# Mutating a minibinder against ribonuclease VapC

The target is ribonuclease VapC from the Terrabacteria group.

Target sequence: MWRHSSARRRGRVHPGGARVQERFLNDYVVVDASLAFKWLVTEVHTDEANNLGRLWNSRGIRVAAPYLMPVELTNALHQRVVRGELTVAAATRRLESLLSSGLELHQPPHIYGRAMALARKLGQGATYDAHYLALAETLGCELWTADGRFYRAVHPVVERVRWVGETAARG

Starting binder: MPPTAGLERIILLNEMQRADDEEGFDLLKEGLRAFASENAAAMSPAQRARVDRVLAMSRGEFKGISEDEFADLLRPQ

A model of the two together, with the target as the first chain:
Amino acid sequence: MWRHSSARRRGRVHPGGARVQERFLNDYVVVDASLAFKWLVTEVHTDEANNLGRLWNSRGIRVAAPYLMPVELTNALHQRVVRGELTVAAATRRLESLLSSGLELHQPPHIYGRAMALARKLGQGATYDAHYLALAETLGCELWTADGRFYRAVHPVVERVRWVGETAARG
Amino acid sequence: MPPTAGLERIILLNEMQRADDEEGFDLLKEGLRAFASENAAAMSPAQRARVDRVLAMSRGEFKGISEDEFADLLRPQ
Repeated sequence: MWRHSSARRRGRVHPGGARVQERFLNDYVVVDASLAFKWLVTEVHTDEANNLGRLWNSRGIRVAAPYLMPVELTNALHQRVVRGELTVAAATRRLESLLSSGLELHQPPHIYGRAMALARKLGQGATYDAHYLALAETLGCELWTADGRFYRAVHPVVERVRWVGETAARG
Repeated sequence: MPPTAGLERIILLNEMQRADDEEGFDLLKEGLRAFASENAAAMSPAQRARVDRVLAMSRGEFKGISEDEFADLLRPQ
């Protein structure tokens, strides 16, 4: 019975706490720039973001984002540089460390059209958040955000959108 | 095996920036111990030695370490 390491492609959580490794390889979460920023610069909800990141790492959950995320993250870091709160060197190092951390960037071509459809359906004035949601749909996973306004607007009808602050309030 | 450890290193760098007092430094050390335990099979002997060196530091010794130096201490190789 030979198989290459394909047995590690899908796993499942079983009663009793044991994990099947193949399930870990297939499980995803999508994060947006607002949440990822909390890992790079200490802000309100950084503790919650760090706890989530550790949980995902310990569970073998793969963290994903669309190509937009680094663009938005770079801009957020630049605003701190402009305000004198962060040097260009530190901002660059932190960004590059995150992008080499095993975080996956996914940009399947259909998500552009899907993002426009989602933004229209959900009454959003811009498509940026909808790109993240389109990716989460594609990967069959949750989208975690630190943007409470976006969360409140869409979570009632899009349960996959989760907010970093919900982990603080209820523990 | 390496991808699961990378995000945790980023989180440790964030916690390093917040180690301004003994409580924050203790929390950083707890995070480093968890990192070492969770990644023991994947850590090179060199990386393990560097983590152990930080765990042995006082806060006074640690204050002299820059963010870049701390990141380098956590590198996988």

All structures and binding outcomes here are computed predictions, not measurements.

## P3L + E38D + E67D

Binder P3 and E38 only graze the target, while E67 in helix 5 forms a salt bridge with target R94. What do a leucine and two shorter acids do?

Predicted affinity decreases sharply, and no reliable pose emerges. Aspartate may be too short to reach R94, though any of the mutations could be responsible.

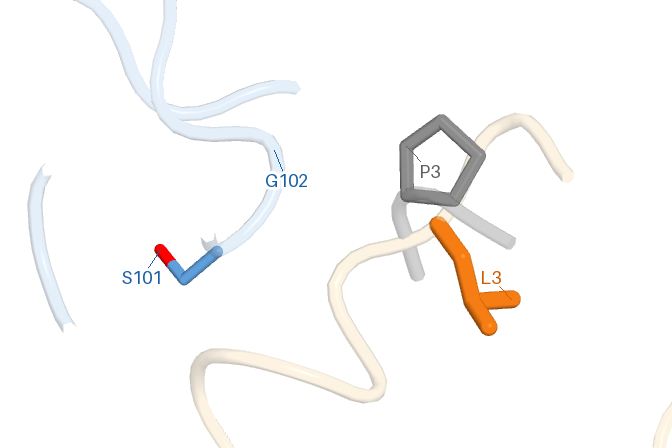
P3L near target S101 and G102, with the old side chain gray, the new one orange and target residues blue. The close-ups each come from a single predicted structure, whose polar contacts are dashed; the text goes by what most predictions agree on, which may be fewer bonds.

## T4L + R9Y + A42S

Binder T4, in the opening loop, hydrogen-bonds through its backbone to target N57; R9 and A42 make no steady contact. How does replacing them go?

The design comes out ahead in the prediction and becomes the parent for further mutations. L4 keeps the bond and packs against target W56, N57 and V63. Y9 and S42 stay unengaged, so this hydrophobic packing is the likeliest cause.

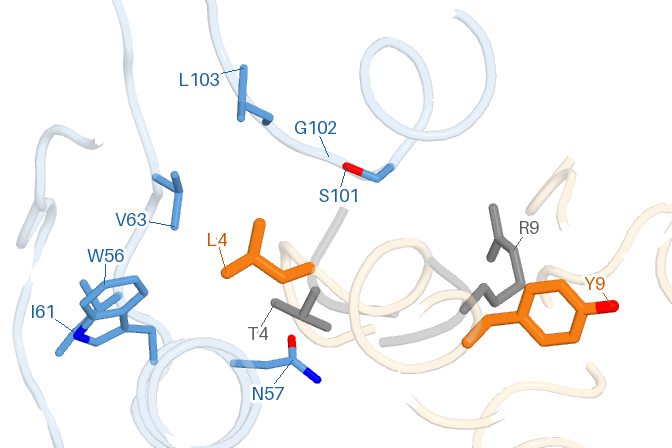
T4L and R9Y, with target W56, N57 and V63.

## Q17R + F25W + F70H

In the parent, Q17 and F25 have no lasting target contact, while F70 in helix 5 rests on target R94. What happens when all three change?

Predicted affinity increases, making this the new parent. None of the new residues touches the target steadily, although binder E15 gains a hydrogen bond to target N50. The contacts leave the gain largely unexplained.

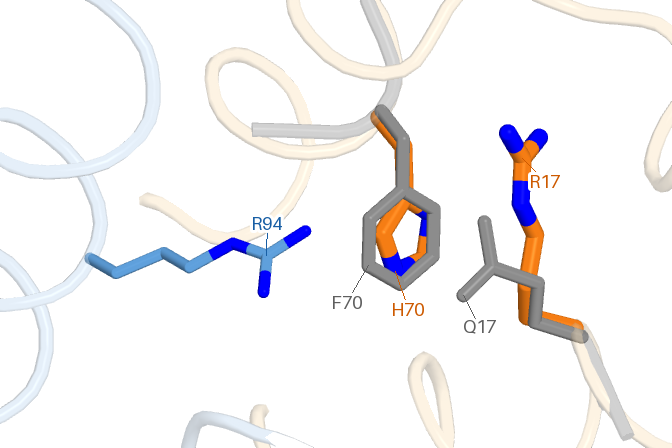
F70H and Q17R, with target R94.

## E8Y + L27D + R50K

Binder E8 in helix 1 hydrogen-bonds to target N57; L27 and R50 have no steady target partner. Does this combination help?

It scores far below the parent, with no dependable pose. A charge replacing L27 might destabilize the binder around helix 2, but that mutation is not tested alone.

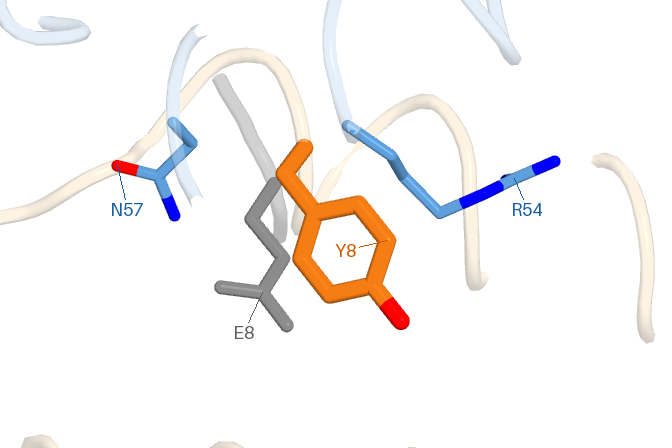
E8Y laid onto the parent's pose, near target R54 and N57.

## E8Y + R75F

Binder E8 bonds to target N57, and R75, in the tail loop, lies against the similarly charged target R93. Do aromatic rings suit these sites?

The pair is predicted to be deleterious. Y8 lies against target R54 and N57, and the F75 backbone bonds to target S97. Binder L4, position 8 and E15 all lose hydrogen bonds, which may outweigh any relief of repulsion.

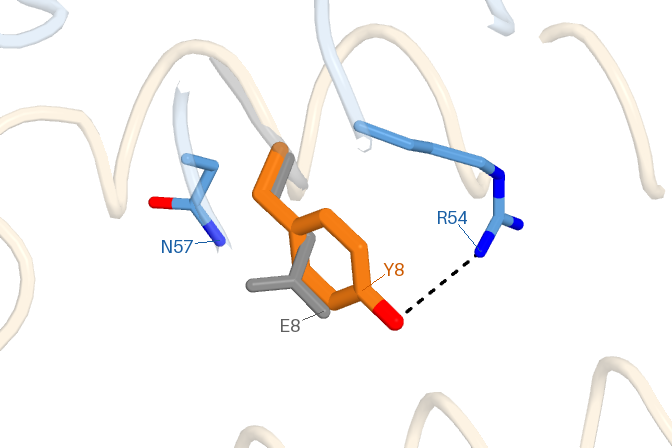
E8Y beside target R54 and N57.

## E8Y + A34E + R75F

What if the same swaps, beside target N57 and R93, come with a mutation at binder A34, a helix 2 residue without steady contact?

This design also falls behind the parent in the prediction. Y8 meets target R54, F75 only brushes target S97, and E34 finds no partner. The same hydrogen bonds disappear, pointing to the shared mutations.

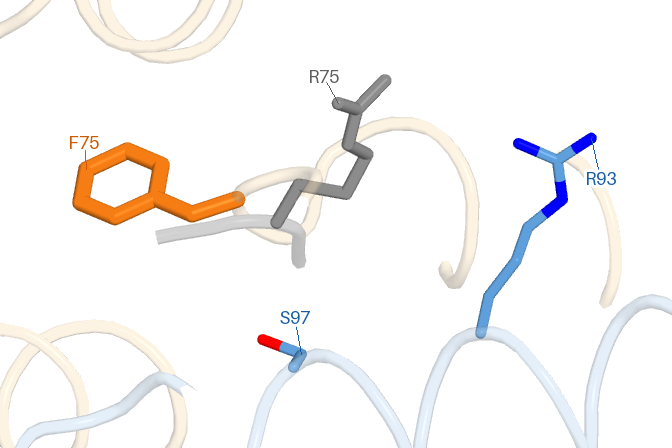
R75F beside target R93 and S97.

## L7A + E8Q

Binder L7 in helix 1 sits against target W39 and shares a backbone hydrogen bond with target S101; E8 bonds to target N57. Can alanine and glutamine stand in?

They are expected to reduce affinity greatly, and the binder's placement becomes uncertain. Glutamine can still hydrogen-bond, so lost hydrophobic cover for W39 seems the stronger suspect.

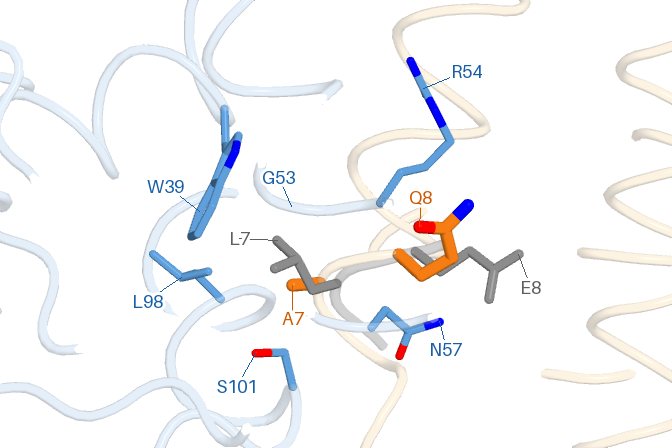
L7A and E8Q, with target W39, N57 and S101.

## L4S + E8Y + R75E

Binder L4 nestles among target W56, N57, V63 and G102, while E8 contacts target N57 and R75 target R93. How do serine, tyrosine and a reversed charge fare?

The design scores far below the parent. S4 touches only target N57, Y8 meets target R54 and N57, and E75 bonds to target S100 instead of pairing with R93. Losing the leucine's packing probably adds to the cost of replacing E8.

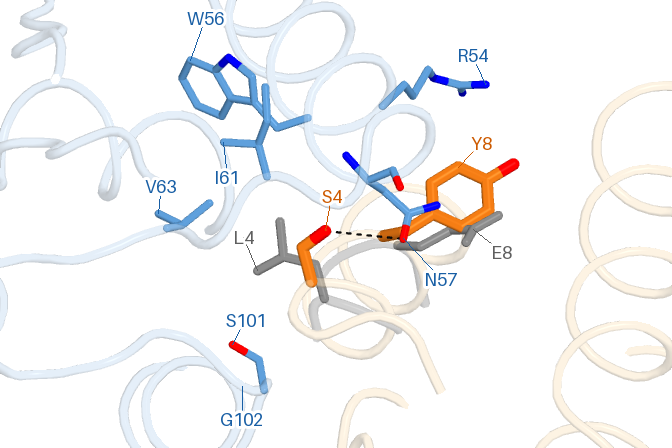
L4S and E8Y, with target R54, W56, N57 and V63.

## L4F + L7A + I11T

Binder L4 occupies the patch around target W56. L7 and I11 both touch target W39, and I11 also reaches target N50 and G53. What follows from enlarging the first and shrinking the others?

Predicted affinity drops steeply, leaving no trustworthy pose. Trimming the hydrophobic face of helix 1 is a plausible cause; the effect of F4 cannot be separated.

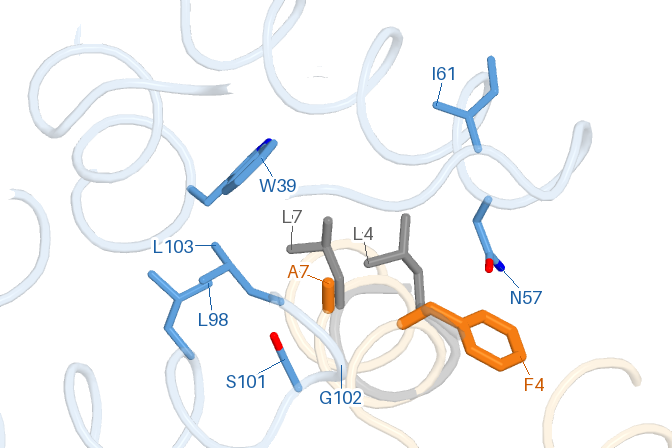
L4F and L7A laid onto the parent's pose, near target W39, N57 and L103.

## E15Q + D68A + P76A

Binder E15 in helix 1 forms a salt bridge with target R54 and bonds to target N50. D68 bonds to target T87, and P76 rests on target S97 and S100. Are these side chains dispensable?

Replacing them is predicted to be strongly deleterious. Q15 keeps just a hydrogen bond to R54, A68 grazes target R93, and A76 retains only S100. Several separate losses probably add up.

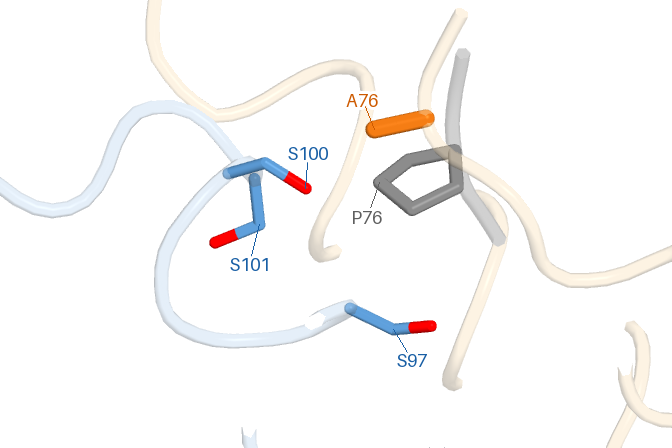
P76A near target S97, S100 and S101.

## E15K + A71L + D72E

Binder E15 pairs with target R54. In helix 5, A71 fits against target A90 and R93, and D72 forms a salt bridge with that arginine. What do a charge reversal and two larger residues bring?

The design comes out far behind in the prediction, without a credible pose. K15 may repel R54, and L71 may crowd its site.

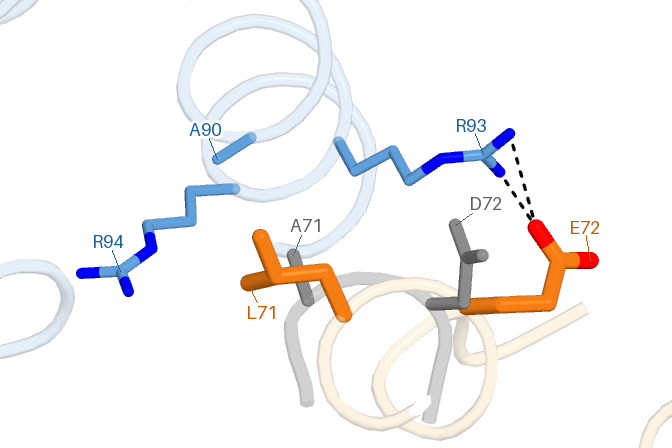
A71L and D72E, with target A90, R93 and R94.

## L4I + P76T

Binder L4 covers the patch around target W56 and V63, and P76 touches target S97 and S100. Do β-branched residues make a difference?

The pair is predicted to be neutral, so the parent stays. I4 keeps packing only with target N57 and V63, while T76 hydrogen-bonds to S97 and S100. Gains at one end may offset losses at the other.

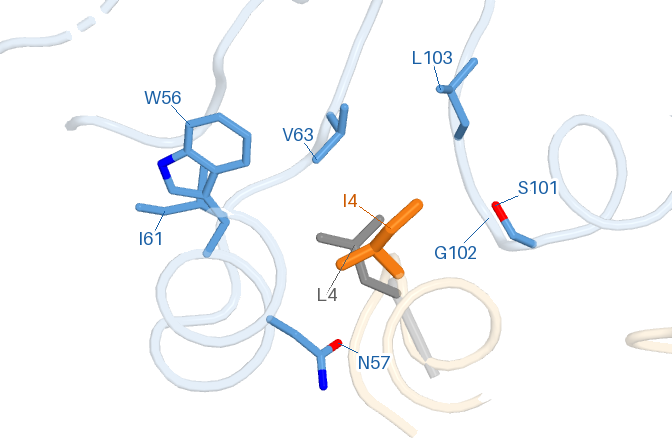
L4I among target W56, N57 and V63.

## L4W + I11S + E15H

Binder L4, I11 and E15 contact target W56, W39 and R54 respectively, among other residues. Will tryptophan, serine and histidine serve?

A large decrease in affinity is predicted, and no pose is convincing. Serine offers little hydrophobic surface, histidine lacks the negative charge, and tryptophan may be too bulky; each could contribute.

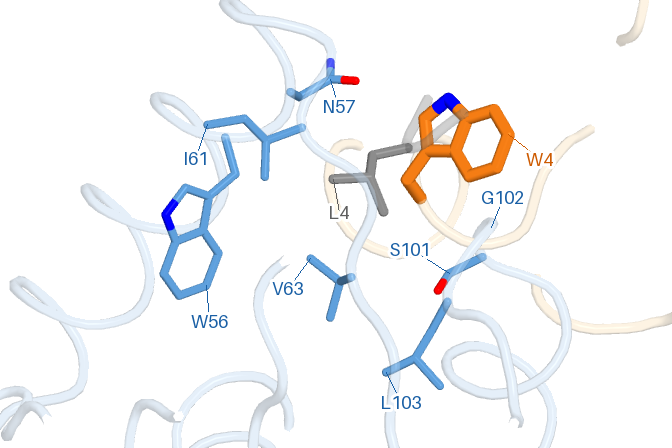
L4W laid onto the parent's pose, near target W56, N57 and V63.

## L7E + E15K

Binder L7 leans on target W39, and E15 engages target N50 and R54. How are new charges received here?

The design scores far below the parent and cannot be placed reliably. Burying an acid beside W39 and facing R54 with lysine are both likely to be costly.

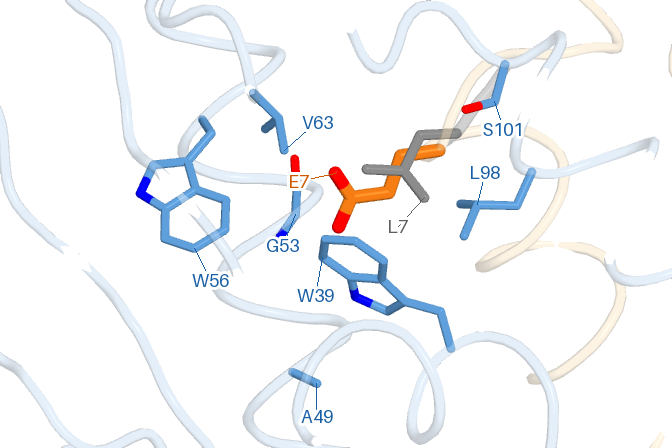
L7E laid onto the parent's pose, near target W39, V63 and L98.

## I11W + A71Y

Binder I11 lies over target W39, N50 and G53, and A71 against target A90 and R93. What do large aromatics do here?

They are expected to reduce affinity substantially. W11 extends to target N57 and V63, and Y71 reaches target W39 and L40. The binder shifts and its L4 leaves target W56 and N57, suggesting the rings do not fit the original arrangement.

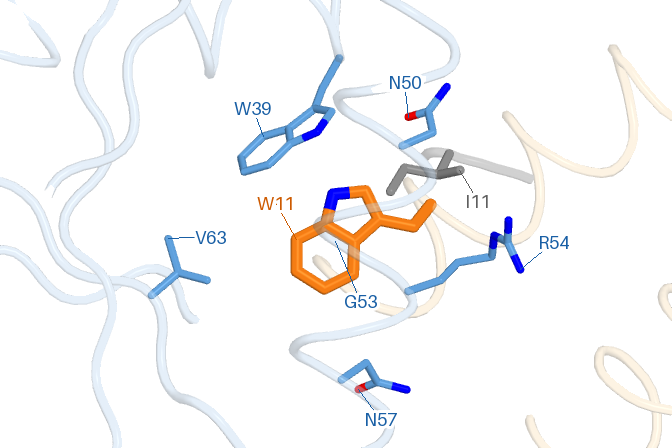
I11W with target W39, G53, N57 and V63.

## Q47F + R75F

Binder Q47 in helix 3 makes no steady contact, while R75 sits against target R93. What does phenylalanine at both positions do?

Predicted affinity increases, and both mutations are kept. F75 packs along target R93, E96, S97 and S100, with a backbone bond to S97; F47 stays unengaged. Trading repulsion for packing probably explains the gain. The earlier F75 designs lacked this packing and carried E8Y, which may have masked the benefit, though a role for F47 remains possible.

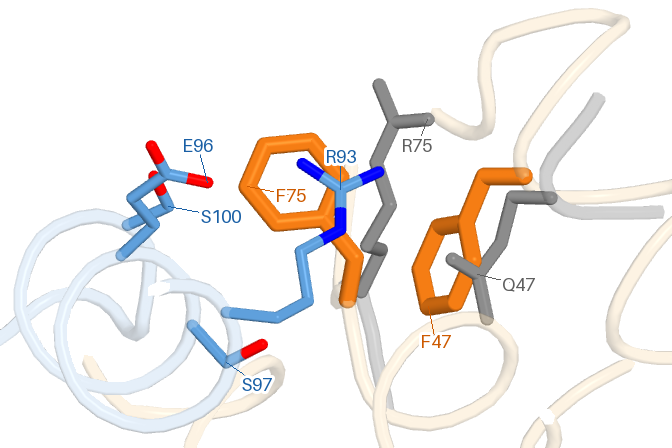
R75F and Q47F, with target R93, E96, S97 and S100.

## What this target wants from a binder

The best design carries T4L + R9Y + Q17R + F25W + A42S + Q47F + F70H + R75F and comes out far ahead of the start in the prediction.

Final binder: MPPLAGLEYIILLNEMRRADDEEGWDLLKEGLRAFASENAASMSPAFRARVDRVLAMSRGEFKGISEDEHADLLFPQ

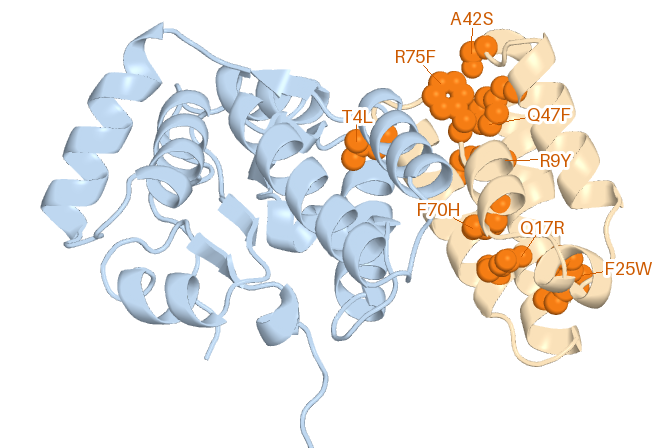
The final complex, with the target pale blue, the binder pale orange and side chains that differ from the start as orange spheres.

The predictions favor medium-sized aliphatic residues at binder positions 4, 7 and 11: leucine, or perhaps isoleucine, at 4 against target W56 and V63, with L7 and I11 over target W39. Alongside them, binder E8 hydrogen-bonds to target N57 and N14 to the W39 backbone, while E15 and R18 pair with target R54 and D47.

At the binder's other end, they favor acids at 67 and 72 facing target R94 and R93, D68 bonding to target T87, and a small residue at 71. Phenylalanine appears to suit position 75, and proline or threonine position 76.

The predictions disfavor designs with small or polar residues at 4, 7 or 11, added bulk at 11 or 71, tyrosine at 8, or no negative charge at 15. Because the mutations come in groups, each of these preferences is an inference.